Interviewer: The target is an RNA polymerase alpha subunit C-terminal domain-containing protein from Microvirga.

Target sequence: MPNHYQERWEGPIGGLRLPFAAWKCLQDEGIKTIDQLKAKADRLEKFVGIGPRLAHIIRQELARMEAAERQTSDEA

Starting antibody Fv, with heavy (H:) and light (L:) chains each numbered sequentially: VH: QVQLVQSGAEVKKPGASVKVSCKASGYTFDDYGISWVRQAPGQGIEWMGWIFIDKDFTNYAQKVQGRVTMTTDRSTSTAYMDLRSLRSDDTAVYYCARDDYRTSGGVIRFDFMNVWGQGTTVTVSS VL: DVVMTQSPLSLPVTLGQPASISCRSSQSLRRLIGNNYLNWFQQRPGQSPRRLIYKASNRASGVPDRFSGSGSGTDFTLKISRVEAEDVGFYYCMQDLQLPPTFGGGTKVEIK

Predicted complex (target, then binder):
Amino acid sequence: MPNHYQERWEGPIGGLRLPFAAWKCLQDEGIKTIDQLKAKADRLEKFVGIGPRLAHIIRQELARMEAAERQTSDEA
Amino acid sequence: QVQLVQSGAEVKKPGASVKVSCKASGYTFDDYGISWVRQAPGQGIEWMGWIFIDKDFTNYAQKVQGRVTMTTDRSTSTAYMDLRSLRSDDTAVYYCARDDYRTSGGVIRFDFMNVWGQGTTVTVSS
Amino acid sequence: DVVMTQSPLSLPVTLGQPASISCRSSQSLRRLIGNNYLNWFQQRPGQSPRRLIYKASNRASGVPDRFSGSGSGTDFTLKISRVEAEDVGFYYCMQDLQLPPTFGGGTKVEIK
């Protein structure tokens, strides 16, 4: 079964690697920064076009970035 | 060869509208995005928005939201920027620029504004 | 919006000598180790801008080795190791970490 979400795009919020469909949905909701995305991360399924699969991908990317940034900050 | 050719200079009065064209050649128009930027005399460069032809969506900068419309004509590979309710502080050189992609490590990355048109001077004066 | 501040505004240079342009952002442009979302553009007199540097330190295709970028976080530098006559013009930094992408006010490089 083809995976619509195989390709990952970085940007326009730098560092996040998401399917293009996710970027379109986030733009339609006015999400321009990572802090704006974090503020709505628990409600992603309420966005038009974001089902459980895209929501999972977005949350995984946020978690990956937070873990990496926490590790570099803590090891200073 | 990738090229963006813009329409000629415009002189307008306050309250009028201007529509700048940007004709693309040398690449598959539908596969890329177009950003519009402007550069006022003695000021820096300001991003106005983008349009992604194949992805069928637009995003406008807050400062011009409600006054700008960005469109394309796929049959002529031409992008348009229509700015309405002109004010004297809209006097600027307006550029279209192609938004490219770079693939690295299996991830596609945006390269904003890699190929630029020659610019279109718009002067708004009474 | 991220505010980008360049200095100097005007940079008179002597041919063959180094030049340095500074750019500061109102917030960090760093995301993850080594990723700084900062670009440098050159605009020669009468020409459209072209990209010189992406991700703070990577030269774009076709850009001479004399151009280099450095910096991290909020402070960035474009260096020209040996200025040539064709390097006259305006230089702009731009952030592409988040929407909208924003530019610095520019630095005019001219031969003294």

Designer: All structures and effects on binding here are a model's predictions, presumably reasonable but not measured.

Interviewer: The first trial changes K to Y at position H:55, D to G at H:111 and R to D at L:31. Does the variant gain or lose affinity?

Designer: It loses a great deal of predicted affinity, and no reliable pose emerges. In the starting design, L:R31 hydrogen-bonds to the target's G14 backbone, lies against I34 and M65, and forms a salt bridge with E69. A short, negative aspartate probably cannot reach as far and could repel E69, though the other changes may contribute.

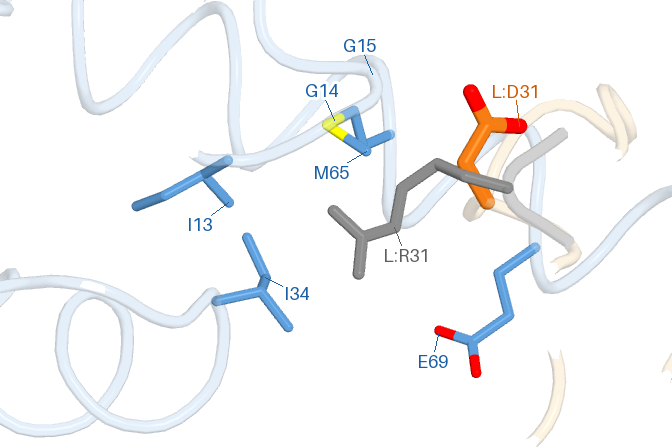
R to D at L:31 near target G14, I34, M65 and E69, with the old side chain gray, the new one orange and target residues blue. The close-ups each come from a single predicted structure, whose polar contacts are dashed; only those that persist from model to model count as bonds in the text.

Interviewer: Take F to M at H:110, with R to N at L:31, I to A at L:33 and L to T at L:99. Is binding unchanged?

Designer: No, predicted binding drops sharply, with no dependable pose. H:F110 rests on target W9 and G11, L:I33 on T72, and L:L99 on P12 and K32. Trimming these side chains along with the arginine plausibly strips away too much contact.

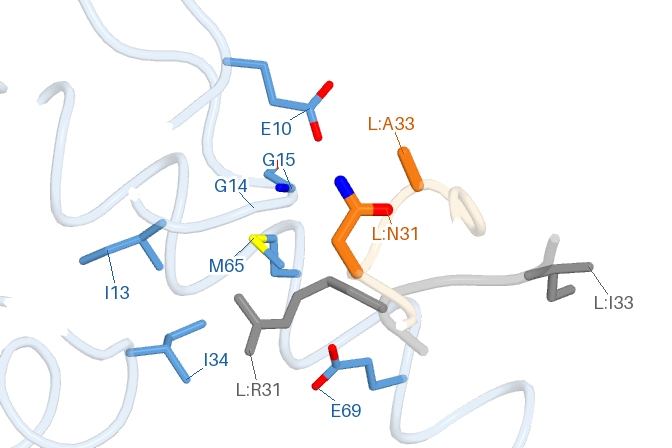
R to N at L:31 and I to A at L:33, overlaid on the earlier pose near target G14, I34 and M65.

Interviewer: Do D to E at H:54, F to H at H:110 and L to I at L:97 improve complementarity?

Designer: Yes, predicted binding improves, and this becomes the parent, the design that further changes build on. H:110, in CDR-H3, trades packing on target W9 and G11 for a backbone hydrogen bond with E10. The smaller ring may let the loop settle against that target strand. L:I97 keeps the backbone bond to G14 and H:E54 makes no lasting contact, but no change is isolated.

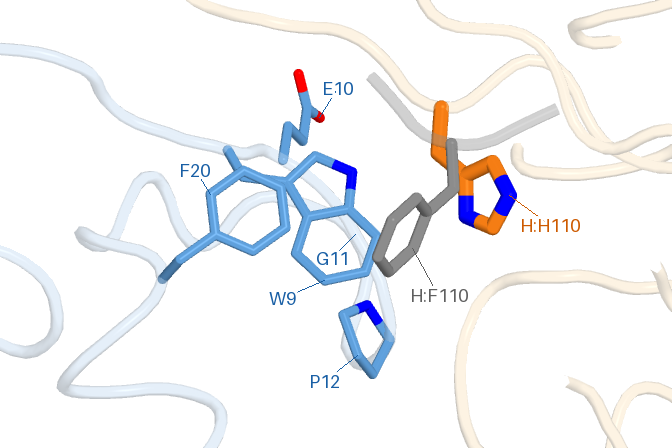
F to H at H:110 beside target W9, E10 and G11.

Interviewer: Next are K to Y at H:55, D to N at H:56, I to T at H:108 and H to F at H:110. Is affinity gained or lost?

Designer: Much is lost in the prediction. H:T108 keeps its backbone bonds to target R8 and E10 but loses contact with E7, while H:F110 gives up the E10 bond to pack on W9. H:55 still touches F20 and H:56 stays off the target, so I suspect the CDR-H3 changes.

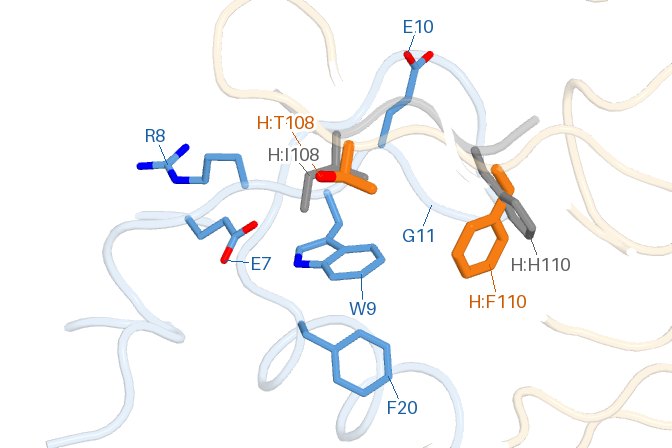
I to T at H:108 and H to F at H:110 along target E7, R8, W9 and E10.

Interviewer: Does binding stay the same with F to V at H:52, K to Y at H:55, I to T at H:108 and M to L at H:113?

Designer: No, it is predicted to fall steeply, and the model cannot place the antibody with confidence. H:F52 and H:I108 both pack on target W9 in the parent. Shrinking them together may leave that large ring poorly covered.

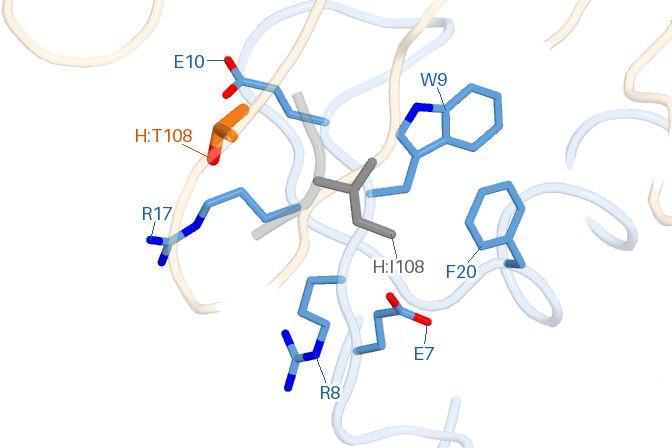
I to T at H:108, overlaid on the earlier pose near target E7, W9 and E10.

Interviewer: Is the fit better with H to A at H:110, R to N at L:31 and I to L at L:97?

Designer: No, modelled binding is far worse. L:N31 keeps the hydrogen bond to target G14 but no longer reaches I34 or M65. The pose shifts: L:L32 and L:I33 pick up E69 and M65, while H:I108 and H:110 lose their backbone bonds to the strand. The new packing apparently cannot replace that pairing.

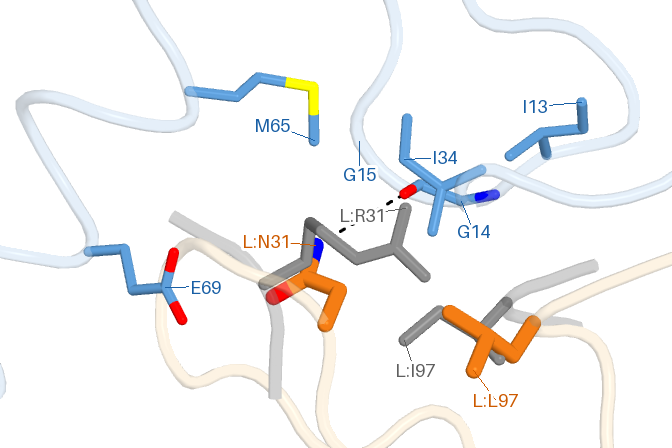
R to N at L:31 and I to L at L:97 near target G14, I34 and M65.

Interviewer: What happens to affinity with F to R at H:57, Y to A at L:37 and D to E at L:96?

Designer: Predicted affinity falls heavily, leaving no credible pose. H:F57 lies against target K24 and Q27, where arginine would put one positive charge beside another. L:Y37 packs on E10 and G14 and hydrogen-bonds to E10 and the G15 backbone, which alanine's methyl group cannot reproduce. Either loss could matter.

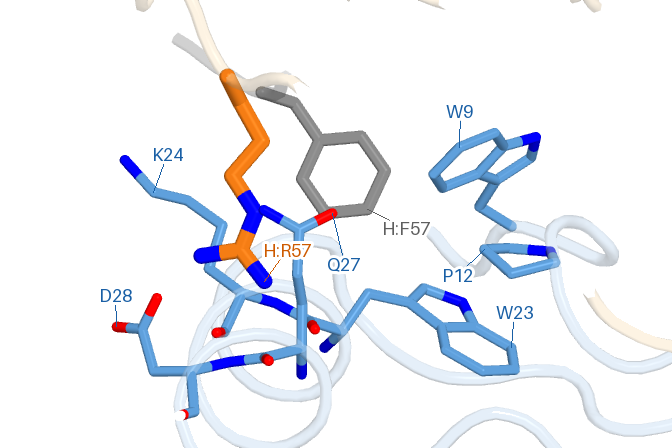
F to R at H:57, overlaid on the earlier pose near target K24 and Q27.

Interviewer: Do V to S at H:107 and Q to Y at L:98 leave binding unchanged?

Designer: No, expected binding is much weaker, and the pose is unresolved. H:V107 packs against target R8, E10 and R17, whose side chains have nonpolar stems that serine would cover poorly. L:Q98 sits against T33, where tyrosine might be too bulky.

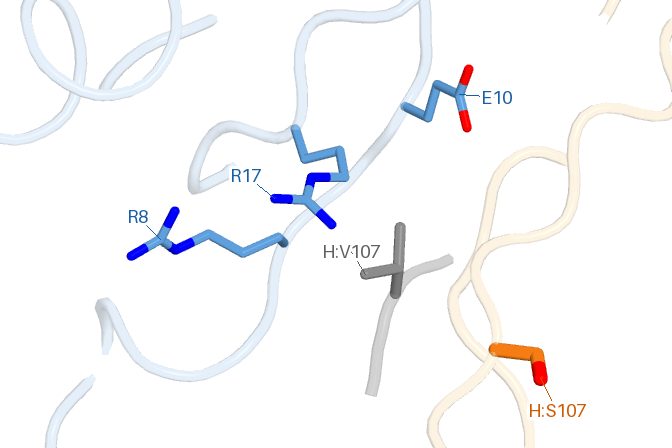
V to S at H:107, overlaid on the earlier pose near target R8, E10 and R17.

Interviewer: Does complementarity improve with K to W at H:55, T to N at H:58 and H to R at H:110?

Designer: No, predicted binding worsens greatly, without a trustworthy pose. In the parent, H:K55 touches target F20, while H:T58 and H:H110 bond through their backbones to Q27 and E10. Bulkier side chains could displace those backbones, but that is a guess.

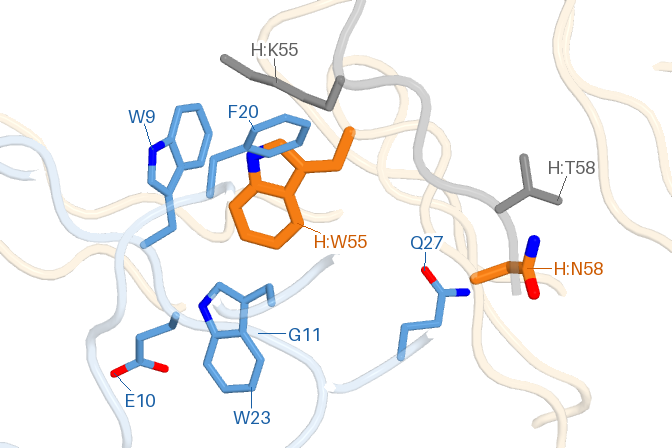
K to W at H:55 and T to N at H:58 near target F20, W23 and Q27.

Interviewer: Consider F to Q at H:57, H to M at H:110 and R to K at L:31. Does affinity rise or fall?

Designer: It falls a long way in the model, which finds no convincing pose. Glutamine removes the ring lying against target K24 and Q27, and methionine may disturb the backbone bond to E10. Lysine keeps the charge at L:31 but lacks arginine's flat, hydrogen-bonding tip, so charge alone may not suffice near G14.

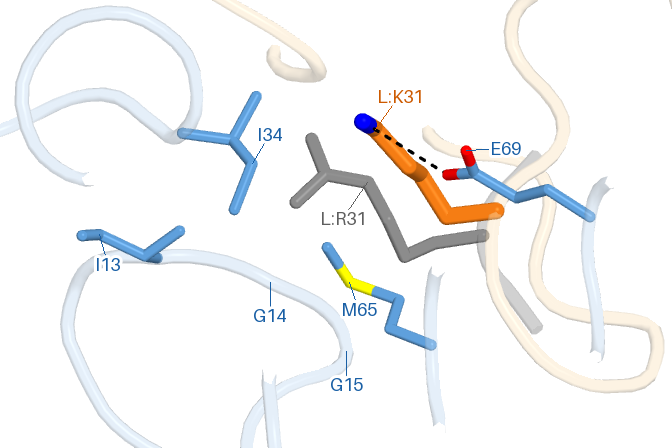
R to K at L:31 near target G14, I34 and M65.

Interviewer: Is binding unchanged by K to Q at H:55, Y to W at H:101, I to T at H:108 and R to K at H:109?

Designer: No, predicted binding goes down. H:W101 extends from target W9 to G11 and P12 and gains a backbone bond with E10, while H:R102 and H:T103 also engage. But H:T108 loses both backbone bonds, and H:K109 loses the salt bridge to E10. H:Q55 stays on F20. CDR-H3 seems to adopt a different, less favorable grip.

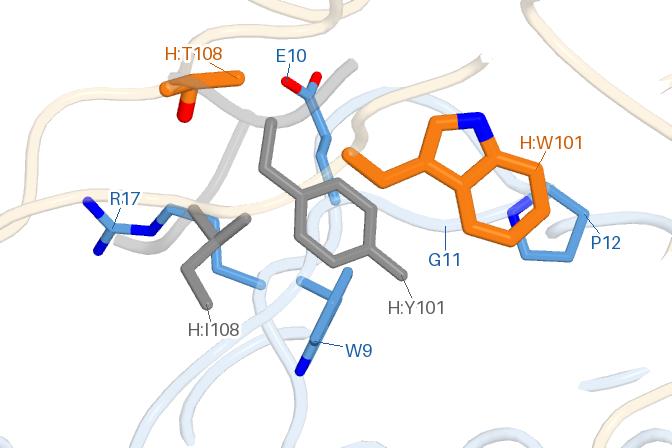
Y to W at H:101 and I to T at H:108 near target W9, E10 and P12, with the old binder overlaid on the new pose.

Interviewer: Do K to R at H:55, G to P at H:106 and I to F at L:97 make a better interface?

Designer: No, computed binding is much worse, and the contacts don't explain it. H:R55 adds a salt bridge to target E7, H:106 still grazes R8, and L:F97 keeps the backbone bond to G14. Proline might strain the loop, or phenylalanine might crowd its neighbors.

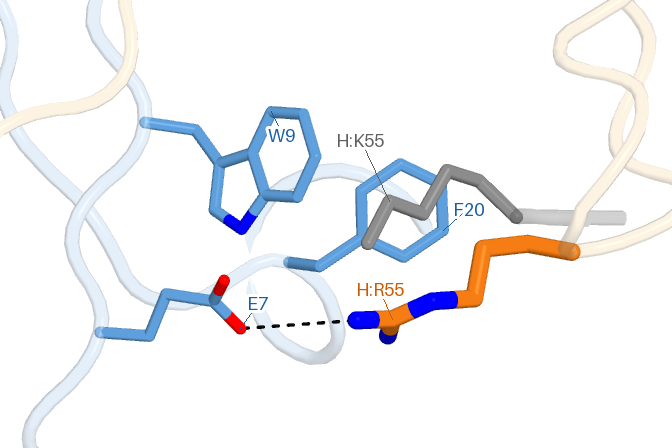
K to R at H:55 beside target E7, W9 and F20.

Interviewer: With F to L at H:52, I to L at H:108 and R to S at L:31, is affinity gained or lost?

Designer: The model predicts a large loss and settles on no firm pose. Both leucines are hydrophobic but reshape the surface meeting target W9. Serine is too short to reach I34 and M65 as the arginine does, so both patches may suffer.

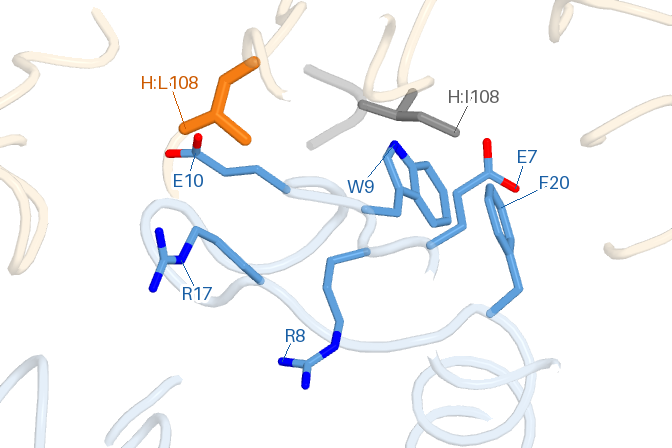
I to L at H:108, overlaid on the earlier pose near target E7, W9 and E10.

Interviewer: Does binding hold steady with R to Y at H:109 and P to L at L:101?

Designer: No, predicted binding goes up, and both changes enter the parent. H:Y109 packs on target E10 instead of forming a salt bridge, and H:K55 gains a bridge to E7. Some contacts with Q27, W9 and K32 disappear. A ring may suit E10 better than an exposed charge pair does, though L:L101, with no stable target contact, could help by reshaping CDR-L3.

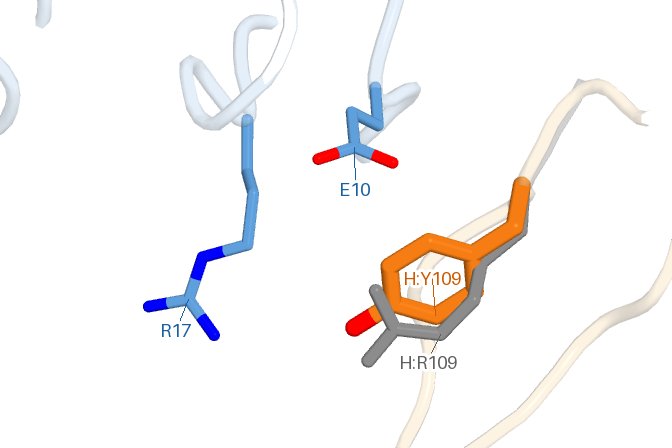
R to Y at H:109 beside target E10 and R17.

Interviewer: Is complementarity improved by F to V at H:52, K to Y at H:55 and H to A at H:110?

Designer: No, modelled binding worsens. H:Y55 swaps the salt bridge with target E7 for packing on M1 and Y5, keeping F20. H:V52 only brushes W9, H:A110 loses touch with the target, and H:W50 and H:F57 come off W9 too. Although H:Y101 regains it, thinner coverage of W9 is a plausible cause.

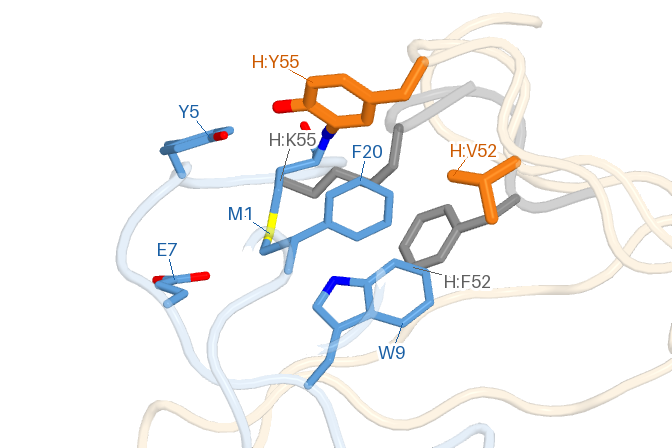
K to Y at H:55 and F to V at H:52 near target M1, Y5, W9 and F20.

Interviewer: Now combine F to V at H:52, K to Y at H:55, D to N at H:56 and F to Y at H:112. Gain or loss?

Designer: A predicted gain, making this the parent. H:Y55 gives up the E7 bridge but packs on target H4 and F20 and hydrogen-bonds to H4. The added hydroxyl of H:Y112 reaches the G11 backbone. H:V52 stays on W9, and H:H110 packs there while bonding to E10; H:N56 has no persistent contact. The previous trial shares the changes at H:52 and H:55, so their value apparently depends on keeping the histidine, adding H:Y112 or H:N56, or some combination.

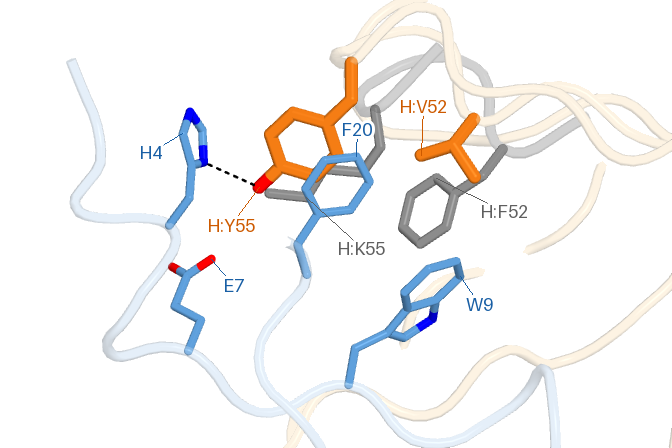
K to Y at H:55 and F to V at H:52 near target H4, W9 and F20.

Interviewer: Do E to H at H:54, Y to I at H:55, T to S at H:58 and Y to G at L:37 leave binding as it is?

Designer: No, predicted binding plunges, and no pose is well supported. Isoleucine has no hydroxyl to offer target H4, and glycine removes the ring and hydroxyl that meet E10, G14 and G15. Losing both tyrosines probably matters more than altering H:54's faint contact or H:58, which bonds through its backbone.

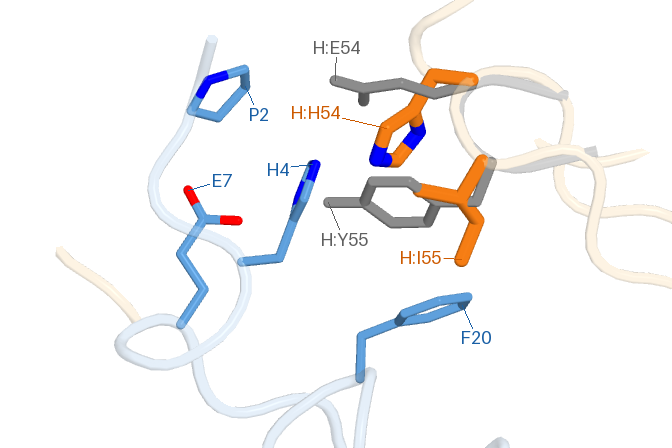
Y to I at H:55 and E to H at H:54, overlaid on the earlier pose near target P2, H4 and F20.

Interviewer: Do N to D at H:59, G to D at H:105 and H to A at H:110 improve the fit?

Designer: No, expected binding weakens. H:D59 loses the hydrogen bond to target Q27, perhaps because aspartate lacks asparagine's donor group. H:A110 keeps the backbone bond to E10 but no longer packs on W9, which suggests the histidine ring has a role of its own. H:D105 makes no regular contact.

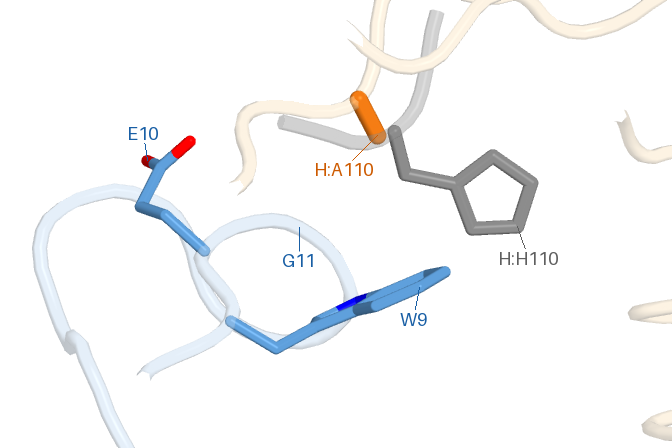
H to A at H:110 beside target W9, E10 and G11.

Interviewer: Which design comes out best overall?

Designer: The one carrying H:V52, H:E54, H:Y55, H:N56, H:Y109, H:H110, H:Y112, L:I97 and L:L101. It is predicted to bind far better than the start, with a confidently modelled interface.

Final sequence: VH: QVQLVQSGAEVKKPGASVKVSCKASGYTFDDYGISWVRQAPGQGIEWMGWIVIEYNFTNYAQKVQGRVTMTTDRSTSTAYMDLRSLRSDDTAVYYCARDDYRTSGGVIYHDYMNVWGQGTTVTVSS VL: DVVMTQSPLSLPVTLGQPASISCRSSQSLRRLIGNNYLNWFQQRPGQSPRRLIYKASNRASGVPDRFSGSGSGTDFTLKISRVEAEDVGFYYCMQDIQLPLTFGGGTKVEIK

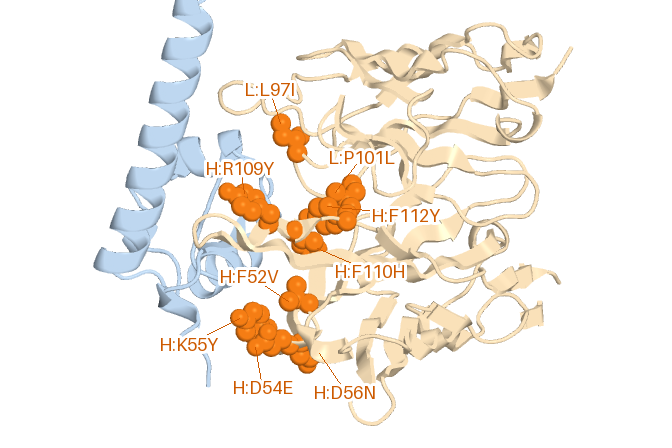
The whole final complex, with the target pale blue, the binder pale orange and side chains that differ from the start as orange spheres.

Interviewer: What does this target want from a binder?

Designer: Every trial combines changes, so individual preferences are inferences. The predictions favor a CDR-H3 that pairs backbone to backbone with the target's R8 to E10 strand, using isoleucine at H:108 and histidine at H:110. Both also pack on W9, alongside H:W50, H:V52 and H:F57. Valine at H:107 covers target R8 and R17, tyrosine at H:109 covers E10, and tyrosine at H:112 bonds to G11.

In CDR-H2, they favor H:Y55 against target H4 and F20 in this combination, an aromatic H:57 against K24 and Q27, and a neutral amide at H:59 for Q27. On the light chain, they favor the long arginine at L:31 reaching G14, I34 and M65, tyrosine at L:37 linking E10 and G15, and the backbone bond from L:97 to G14.

They argue against replacing L:R31, removing the rings at L:37, H:57 or H:110, or swapping H:I108 even for a similar residue. An added salt bridge does not guarantee better predicted binding; preserving the strand pairing and the packing around W9 appears to matter more.